The target is the POTRA domain of DivIB, a cell division protein from Pediococcus pentosaceus, and the binder is an antibody Fv.

Target sequence: SRVQKFSVSGNKRVSTAKILKNVSIKKNDVILTSIFKEGKFENNLLKKNTDIKDATVSISWSGKVKIKVKEN

Starting antibody: VH: QVQLVQSGAEVKKPGASVKVSCKASGYDLDFLQFNWVRQAPRQGLEWMGMIDLNSGFKRYAQKFKDRVTMTRDTSTSTVYMELSSLRSEDTAVYYCARFPLEYIPDEEDYWGQGTLVTVSS VL: DIVMTQTPLSLSVTPGQPASISCRSSESLLLGNGDYGLYWYLHKPGQPPQLLIYLGSNRASGVPDRFSGSGSGTDFTLKISRVEAEDVGVYYCMQHGSDYGTFGGGTKVEIK

The site on the target spans a strand carrying Lys5, Phe6 and Val8, a loop from Asn11 to Ser15, a helix presenting Thr16, Ala17, Leu20 and Lys21, and a loop from Ile25 to Lys27. Numbering runs sequentially along each chain, without an antibody numbering scheme.

Every structure and binding effect here comes from computation, with nothing measured. Each variant is built from and compared with the reference, the best design so far, which at first is the starting antibody.

## Heavy-chain Ser55→Tyr

What is the expected affinity change for heavy-chain Ser55→Tyr, in CDR-H2?

A decrease. A small hydroxyl side chain gives way to a bulky aromatic one. Neither antibody can be placed reliably on the target, so contacts cannot explain the result.

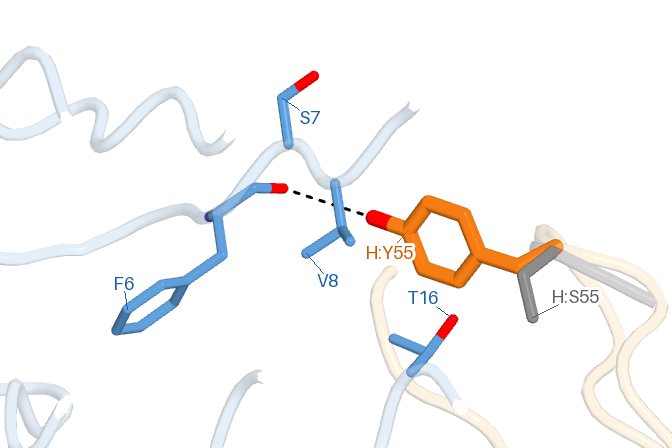
Heavy-chain Ser55→Tyr, with the old binder laid onto the new pose, shows the old side chain in gray, the new in orange and target Phe6, Ser7, Val8 and Thr16 in blue. Here and below, any dashes link polar atoms that lie close in one sampled model; some don't hold up in repeat predictions, and the text doesn't count them.

## Heavy-chain Asp52→Gln

Suppose the budget covers only variants that improve predicted binding. Does heavy-chain Asp52→Gln, in CDR-H2, qualify?

It doesn't; predicted binding goes down. Glutamine adds length and removes a negative charge. The charge may matter, but both modelled complexes are too uncertain to show how.

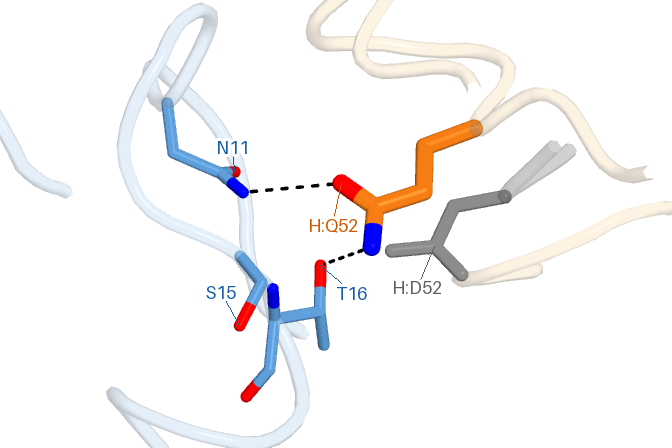
Heavy-chain Asp52→Gln is shown with target Asn11, Ser15 and Thr16.

## Heavy-chain Phe57→Tyr

With heavy-chain Phe57→Tyr in CDR-H2, would the antibody be expected to hold the target more firmly?

No, about as firmly as before. Tyrosine keeps the ring and adds a hydroxyl, a conservative change that appears tolerated. There are no trustworthy contacts to compare, and the reference stays as it is.

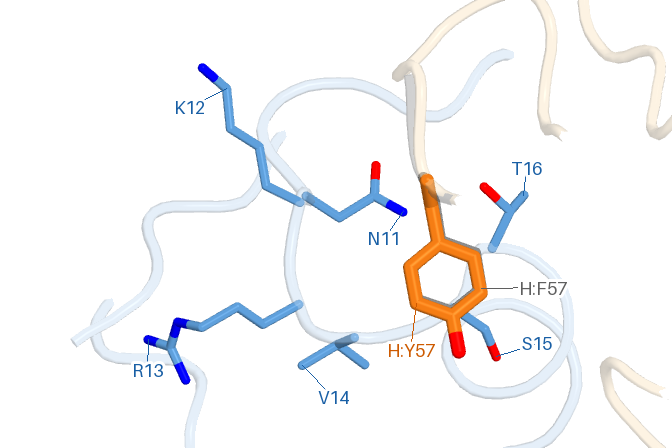
Heavy-chain Phe57→Tyr is shown with target residues Asn11 through Thr16.

## Heavy-chain Phe57→Gln

Is the heavy-chain Phe57→Gln variant predicted to bind worse than the reference?

Yes, worse. Since tyrosine is tolerated here and glutamine is not, an aromatic ring may be useful. That is an inference from the outcomes alone, because the binding pose remains unsettled.

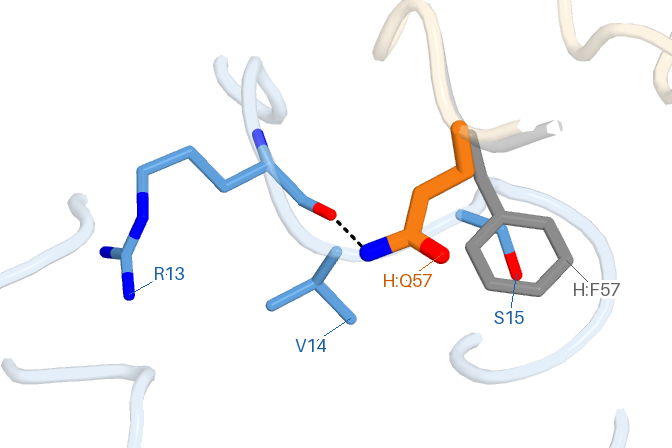
Heavy-chain Phe57→Gln appears with target Arg13, Val14 and Ser15, the old binder overlaid on the new pose.

## Heavy-chain Asp52→Asn

How is affinity expected to change with heavy-chain Asp52→Asn?

It falls. Asparagine is close to aspartate in size but neutral, which again suggests a role for the carboxylate. No dependable pose is available to identify a partner.

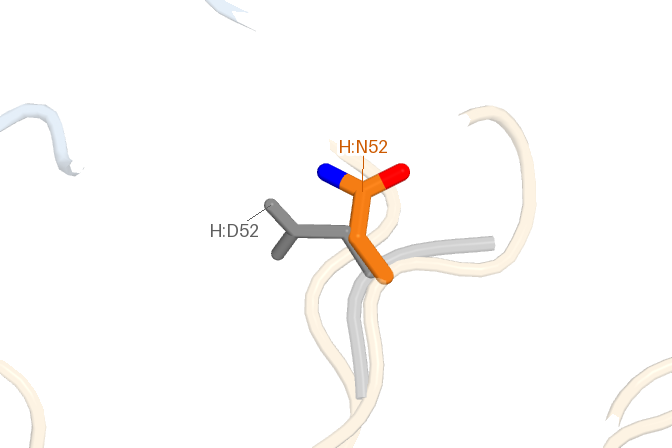
Heavy-chain Asp52→Asn appears with the old binder overlaid on the new pose and no target residue near enough to draw.

## Light-chain Asp99→Gln

If only predicted improvements earn a place, does light-chain Asp99→Gln, in CDR-L3, make the cut?

It doesn't; computed binding weakens. Losing a negative charge could reduce attraction to this lysine-rich target, although neither complex is defined well enough to support a specific contact.

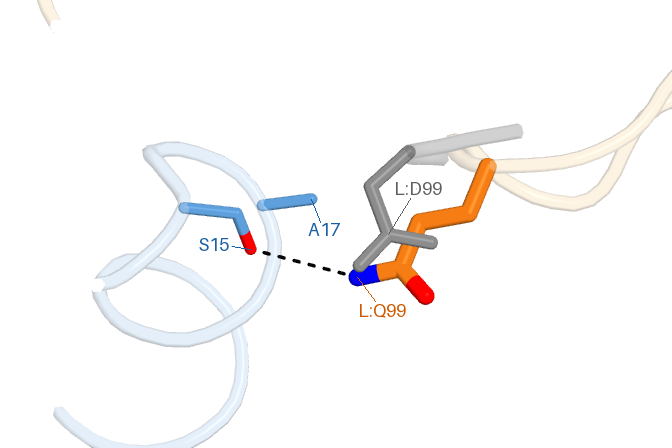
Light-chain Asp99→Gln is shown with target Ser15 and Ala17.

## Heavy-chain Asp52→Leu

Would heavy-chain Asp52→Leu give the antibody a firmer predicted hold?

No, a looser one. Leucine's side chain has neither charge nor hydrogen-bonding groups. The pose is again unreliable, but glutamine, asparagine and leucine share the loss of the acid, a plausible common cause. The starting antibody remains the reference.

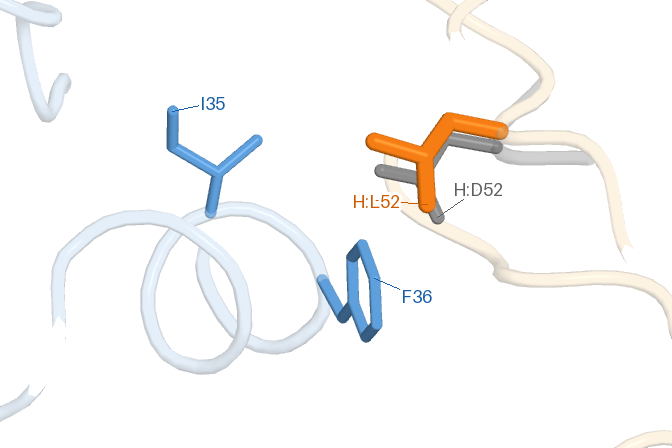
Heavy-chain Asp52→Leu appears with target Ile35 and Phe36, the old binder overlaid on the new pose.

## Heavy-chain Pro105→Tyr

Is heavy-chain Pro105→Tyr, in CDR-H3, worse than the reference in predicted binding?

No, it is far better, and it becomes the reference. The proline version has no reliable placement, whereas this variant has a defined one, with heavy-chain Tyr105 resting against target Lys26.

An aromatic ring suits the long hydrocarbon stem of a lysine. Replacing proline also frees the backbone and restores its amide hydrogen, which may let the loop fit the target. This comparison cannot separate the two explanations.

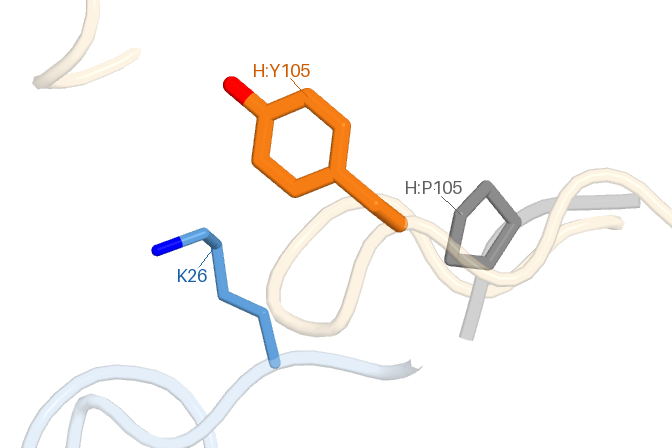
Heavy-chain Pro105→Tyr is shown with target Lys26.

## Heavy-chain Asp52→Glu

What affinity change is expected from heavy-chain Asp52→Glu?

An increase, so the mutation joins heavy-chain Tyr105 in the reference. Aspartate hydrogen-bonds to target Thr16. Glutamate keeps that interaction, lies against target Ser15 and Thr16, and adds hydrogen bonds to the backbone of Thr16 and Ala17.

The first turn of a helix exposes backbone amides that suit a carboxylate, and the longer side chain probably brings the acid within reach. Glutamine is similarly long but fares poorly in the starting antibody, suggesting that charge matters too.

Elsewhere, heavy-chain Asp28 gains a salt bridge with target Lys5, and heavy-chain Ser55 and Phe57 meet target Asn11 and Arg13, respectively. Heavy-chain Glu108 loses its salt bridge with target Lys27.

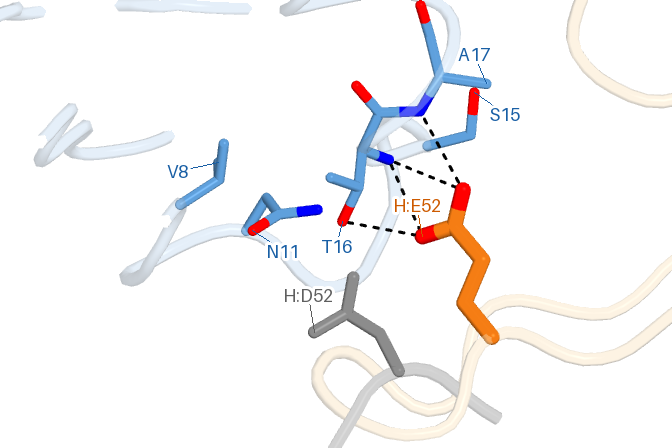
Heavy-chain Asp52→Glu is shown with target Val8, Asn11, Ser15, Thr16 and Ala17.

## Heavy-chain Ser55→Gly

With funds only for stronger predicted binders, does heavy-chain Ser55→Gly qualify?

It doesn't; modelled binding drops. Serine sits against target Asn11, while glycine only grazes Asn11 and Lys12. The salt bridge from heavy-chain Asp28 to target Lys5 disappears. Target Ala17 also loses its backbone hydrogen bond with heavy-chain Glu52 and its packing with light-chain Ser98. Removing the side chain and adding flexibility may unsettle CDR-H2.

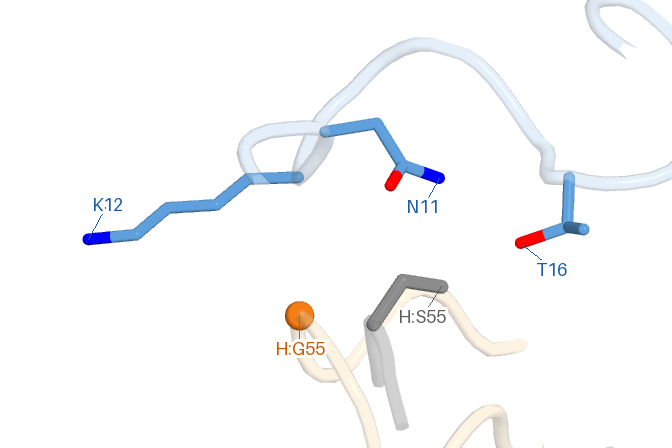
Heavy-chain Ser55→Gly is shown with target Asn11, Lys12 and Thr16.

## Heavy-chain Leu29→Val

Would an antibody carrying heavy-chain Leu29→Val, in CDR-H1, be predicted to grip more firmly?

Yes, more firmly, and this variant becomes the reference. Leucine only brushes target Phe6. With valine, the backbone at this position hydrogen-bonds to target Lys5, and neighbouring heavy-chain Asp30 gains a hydrogen bond to the backbone of target Phe6.

In exchange, heavy-chain Asp28 loses its packing and salt bridge with target Lys5, and heavy-chain Phe31 no longer packs against target Thr16. The shorter, β-branched side chain probably helps indirectly, by shaping the loop to meet the target's strand.

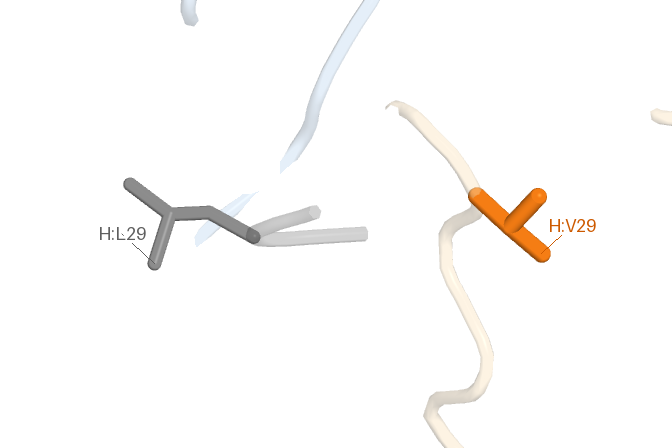
Heavy-chain Leu29→Val appears with the old binder overlaid on the new pose and no target residue close enough to include.

## Heavy-chain Tyr103→Pro

Does heavy-chain Tyr103→Pro, in CDR-H3, fall below the reference in predicted binding?

Yes, it is worse. Tyrosine covers Ala17, Leu20 and Lys21 on the target helix, while proline contacts target Lys26 instead. The backbone-to-backbone hydrogen bond between heavy-chain Ile104 and target Lys27 is lost, as are the bonds from heavy-chain Val29 and Asp30 to the strand.

Heavy-chain Phe31 gains packing with target Thr16, Ala17 and Leu20, but this does not compensate. Proline likely both covers too little surface and distorts the loop.

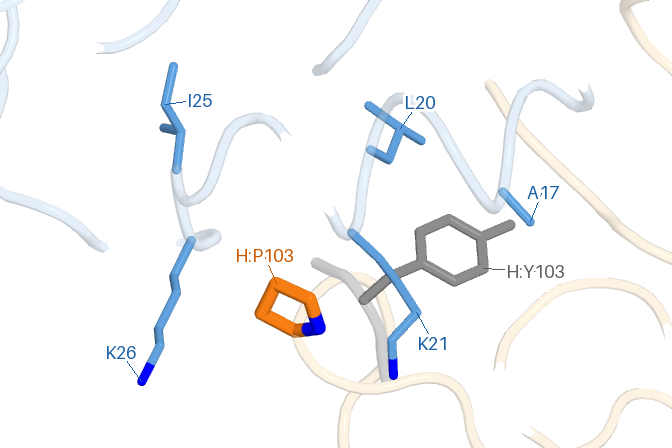
Heavy-chain Tyr103→Pro is shown with target Ala17, Leu20, Lys21, Ile25 and Lys26.

## Heavy-chain Ser55→Thr

What should happen to predicted affinity with heavy-chain Ser55→Thr?

It decreases. Threonine retains a hydroxyl, yet serine's packing against target Asn11 gives way to glancing contact with Asn11 and Thr16. Heavy-chain Val29 also loses its backbone hydrogen bond to target Lys5. Together with tyrosine and glycine, this suggests a position that tolerates neither extra bulk nor loss of its side chain.

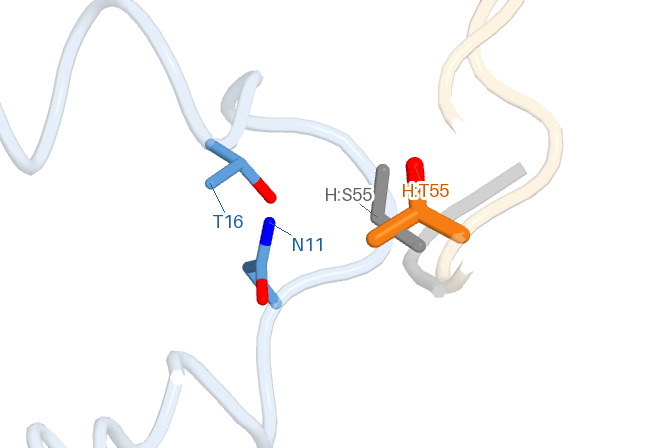
Heavy-chain Ser55→Thr is shown with target Asn11 and Thr16.

## Heavy-chain Tyr105→Gln

Does heavy-chain Tyr105→Gln qualify for a budget reserved for predicted gains?

It doesn't; computed binding is about level, so the reference keeps tyrosine. Glutamine leans on target Lys26 just as tyrosine does. The ring therefore seems dispensable, and the earlier large gain may reflect removing proline, supplying a side chain that reaches the lysine, or both.

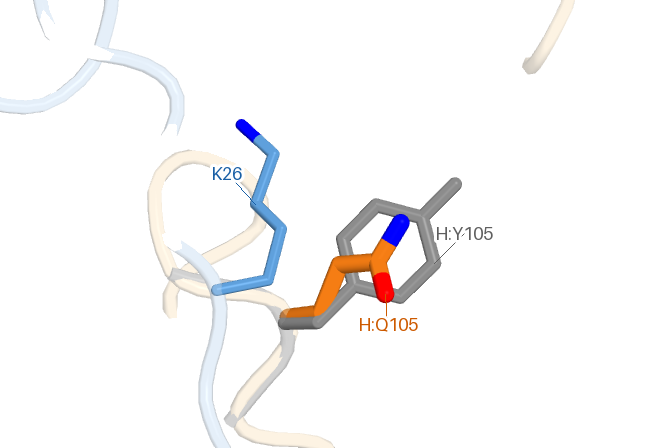
Heavy-chain Tyr105→Gln is shown with target Lys26.

## Heavy-chain Asp30→Trp

With heavy-chain Asp30→Trp in CDR-H1, would the modelled hold be firmer?

No, less firm. Both side chains pack against target Lys5 and Phe6, but tryptophan lacks aspartate's hydrogen bond to the Phe6 backbone. The bond from heavy-chain Val29 to target Lys5 goes too.

New packing of heavy-chain Phe31 with target Thr16, and of light-chain Ser98 with target Ala17, does not recover the loss. Along this strand, hydrogen bonding appears more valuable than bulk.

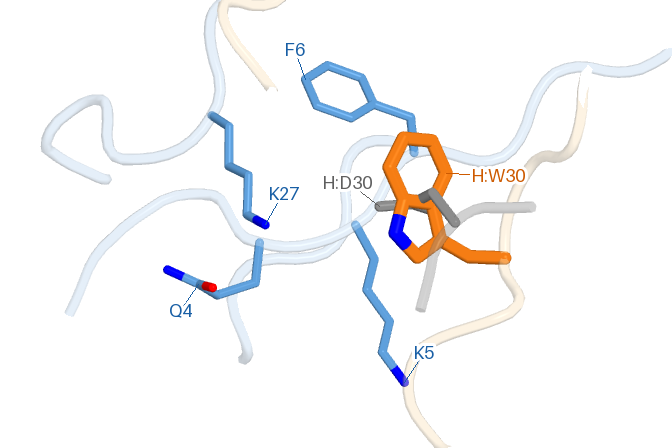
Heavy-chain Asp30→Trp is shown with target Gln4, Lys5, Phe6 and Lys27.

## Heavy-chain Gln33→Arg

Is heavy-chain Gln33→Arg, in CDR-H1, expected to bind worse than the reference?

Yes, worse. Glutamine scarcely reaches target Ala17, and arginine only skims Ser15 and Ala17. Heavy-chain Leu32 gains packing with target Thr16, and heavy-chain Asn54 gains hydrogen bonds to target Thr16 and the Val8 backbone.

However, heavy-chain Val29 and Asp30 lose their hydrogen bonds to the strand, and Asp30 stops packing against target Lys5. The larger, positive side chain may shift the loops into a less favorable arrangement.

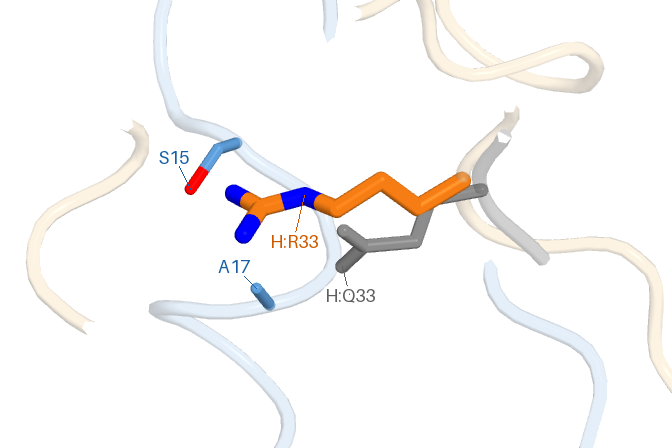
Heavy-chain Gln33→Arg is shown with target Ser15 and Ala17.

## What the target wants

The best design carries heavy-chain Leu29→Val + Asp52→Glu + Pro105→Tyr. It ranks far above the starting antibody in predicted binding, and its interface is modelled with confidence.

Final antibody: VH: QVQLVQSGAEVKKPGASVKVSCKASGYDVDFLQFNWVRQAPRQGLEWMGMIELNSGFKRYAQKFKDRVTMTRDTSTSTVYMELSSLRSEDTAVYYCARFPLEYIYDEEDYWGQGTLVTVSS VL: DIVMTQTPLSLSVTPGQPASISCRSSESLLLGNGDYGLYWYLHKPGQPPQLLIYLGSNRASGVPDRFSGSGSGTDFTLKISRVEAEDVGVYYCMQHGSDYGTFGGGTKVEIK

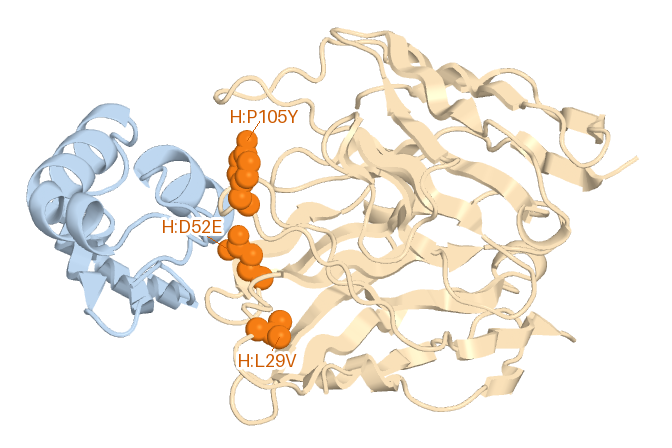
The whole final complex shows the target in pale blue and the antibody in pale orange, with side chains that differ from the start as orange spheres.

The predictions favor an interface carried by the heavy-chain loops. In CDR-H2, they favor glutamate at position 52, a long acid that reaches the backbone of target Thr16 and Ala17. Serine suits heavy-chain position 55 beside target Asn11, and an aromatic ring appears preferable at 57, which contacts target Ser15.

In CDR-H1, they favor compact Val29 and hydrogen-bonding Asp30 against target Lys5 and Phe6. In CDR-H3, Tyr103 supplies a broad ring for the target helix, while heavy-chain position 105 accepts tyrosine or glutamine against target Lys26. Heavy-chain Ile104 packs against target Phe6 and Leu20 and pairs its backbone with that of Lys27, while heavy-chain Asp106 forms a salt bridge with that lysine, though no variant tests either position.

On the heavy chain, the predictions disfavor proline at 103 or 105, the neutral replacements tried at 52, glycine or extra bulk at 55, glutamine at 57, tryptophan at 30 and arginine at 33. They also favor keeping light-chain Asp99, for reasons the contacts leave open. Across the series, new packing elsewhere repeatedly fails to offset lost hydrogen bonds to the target's backbone.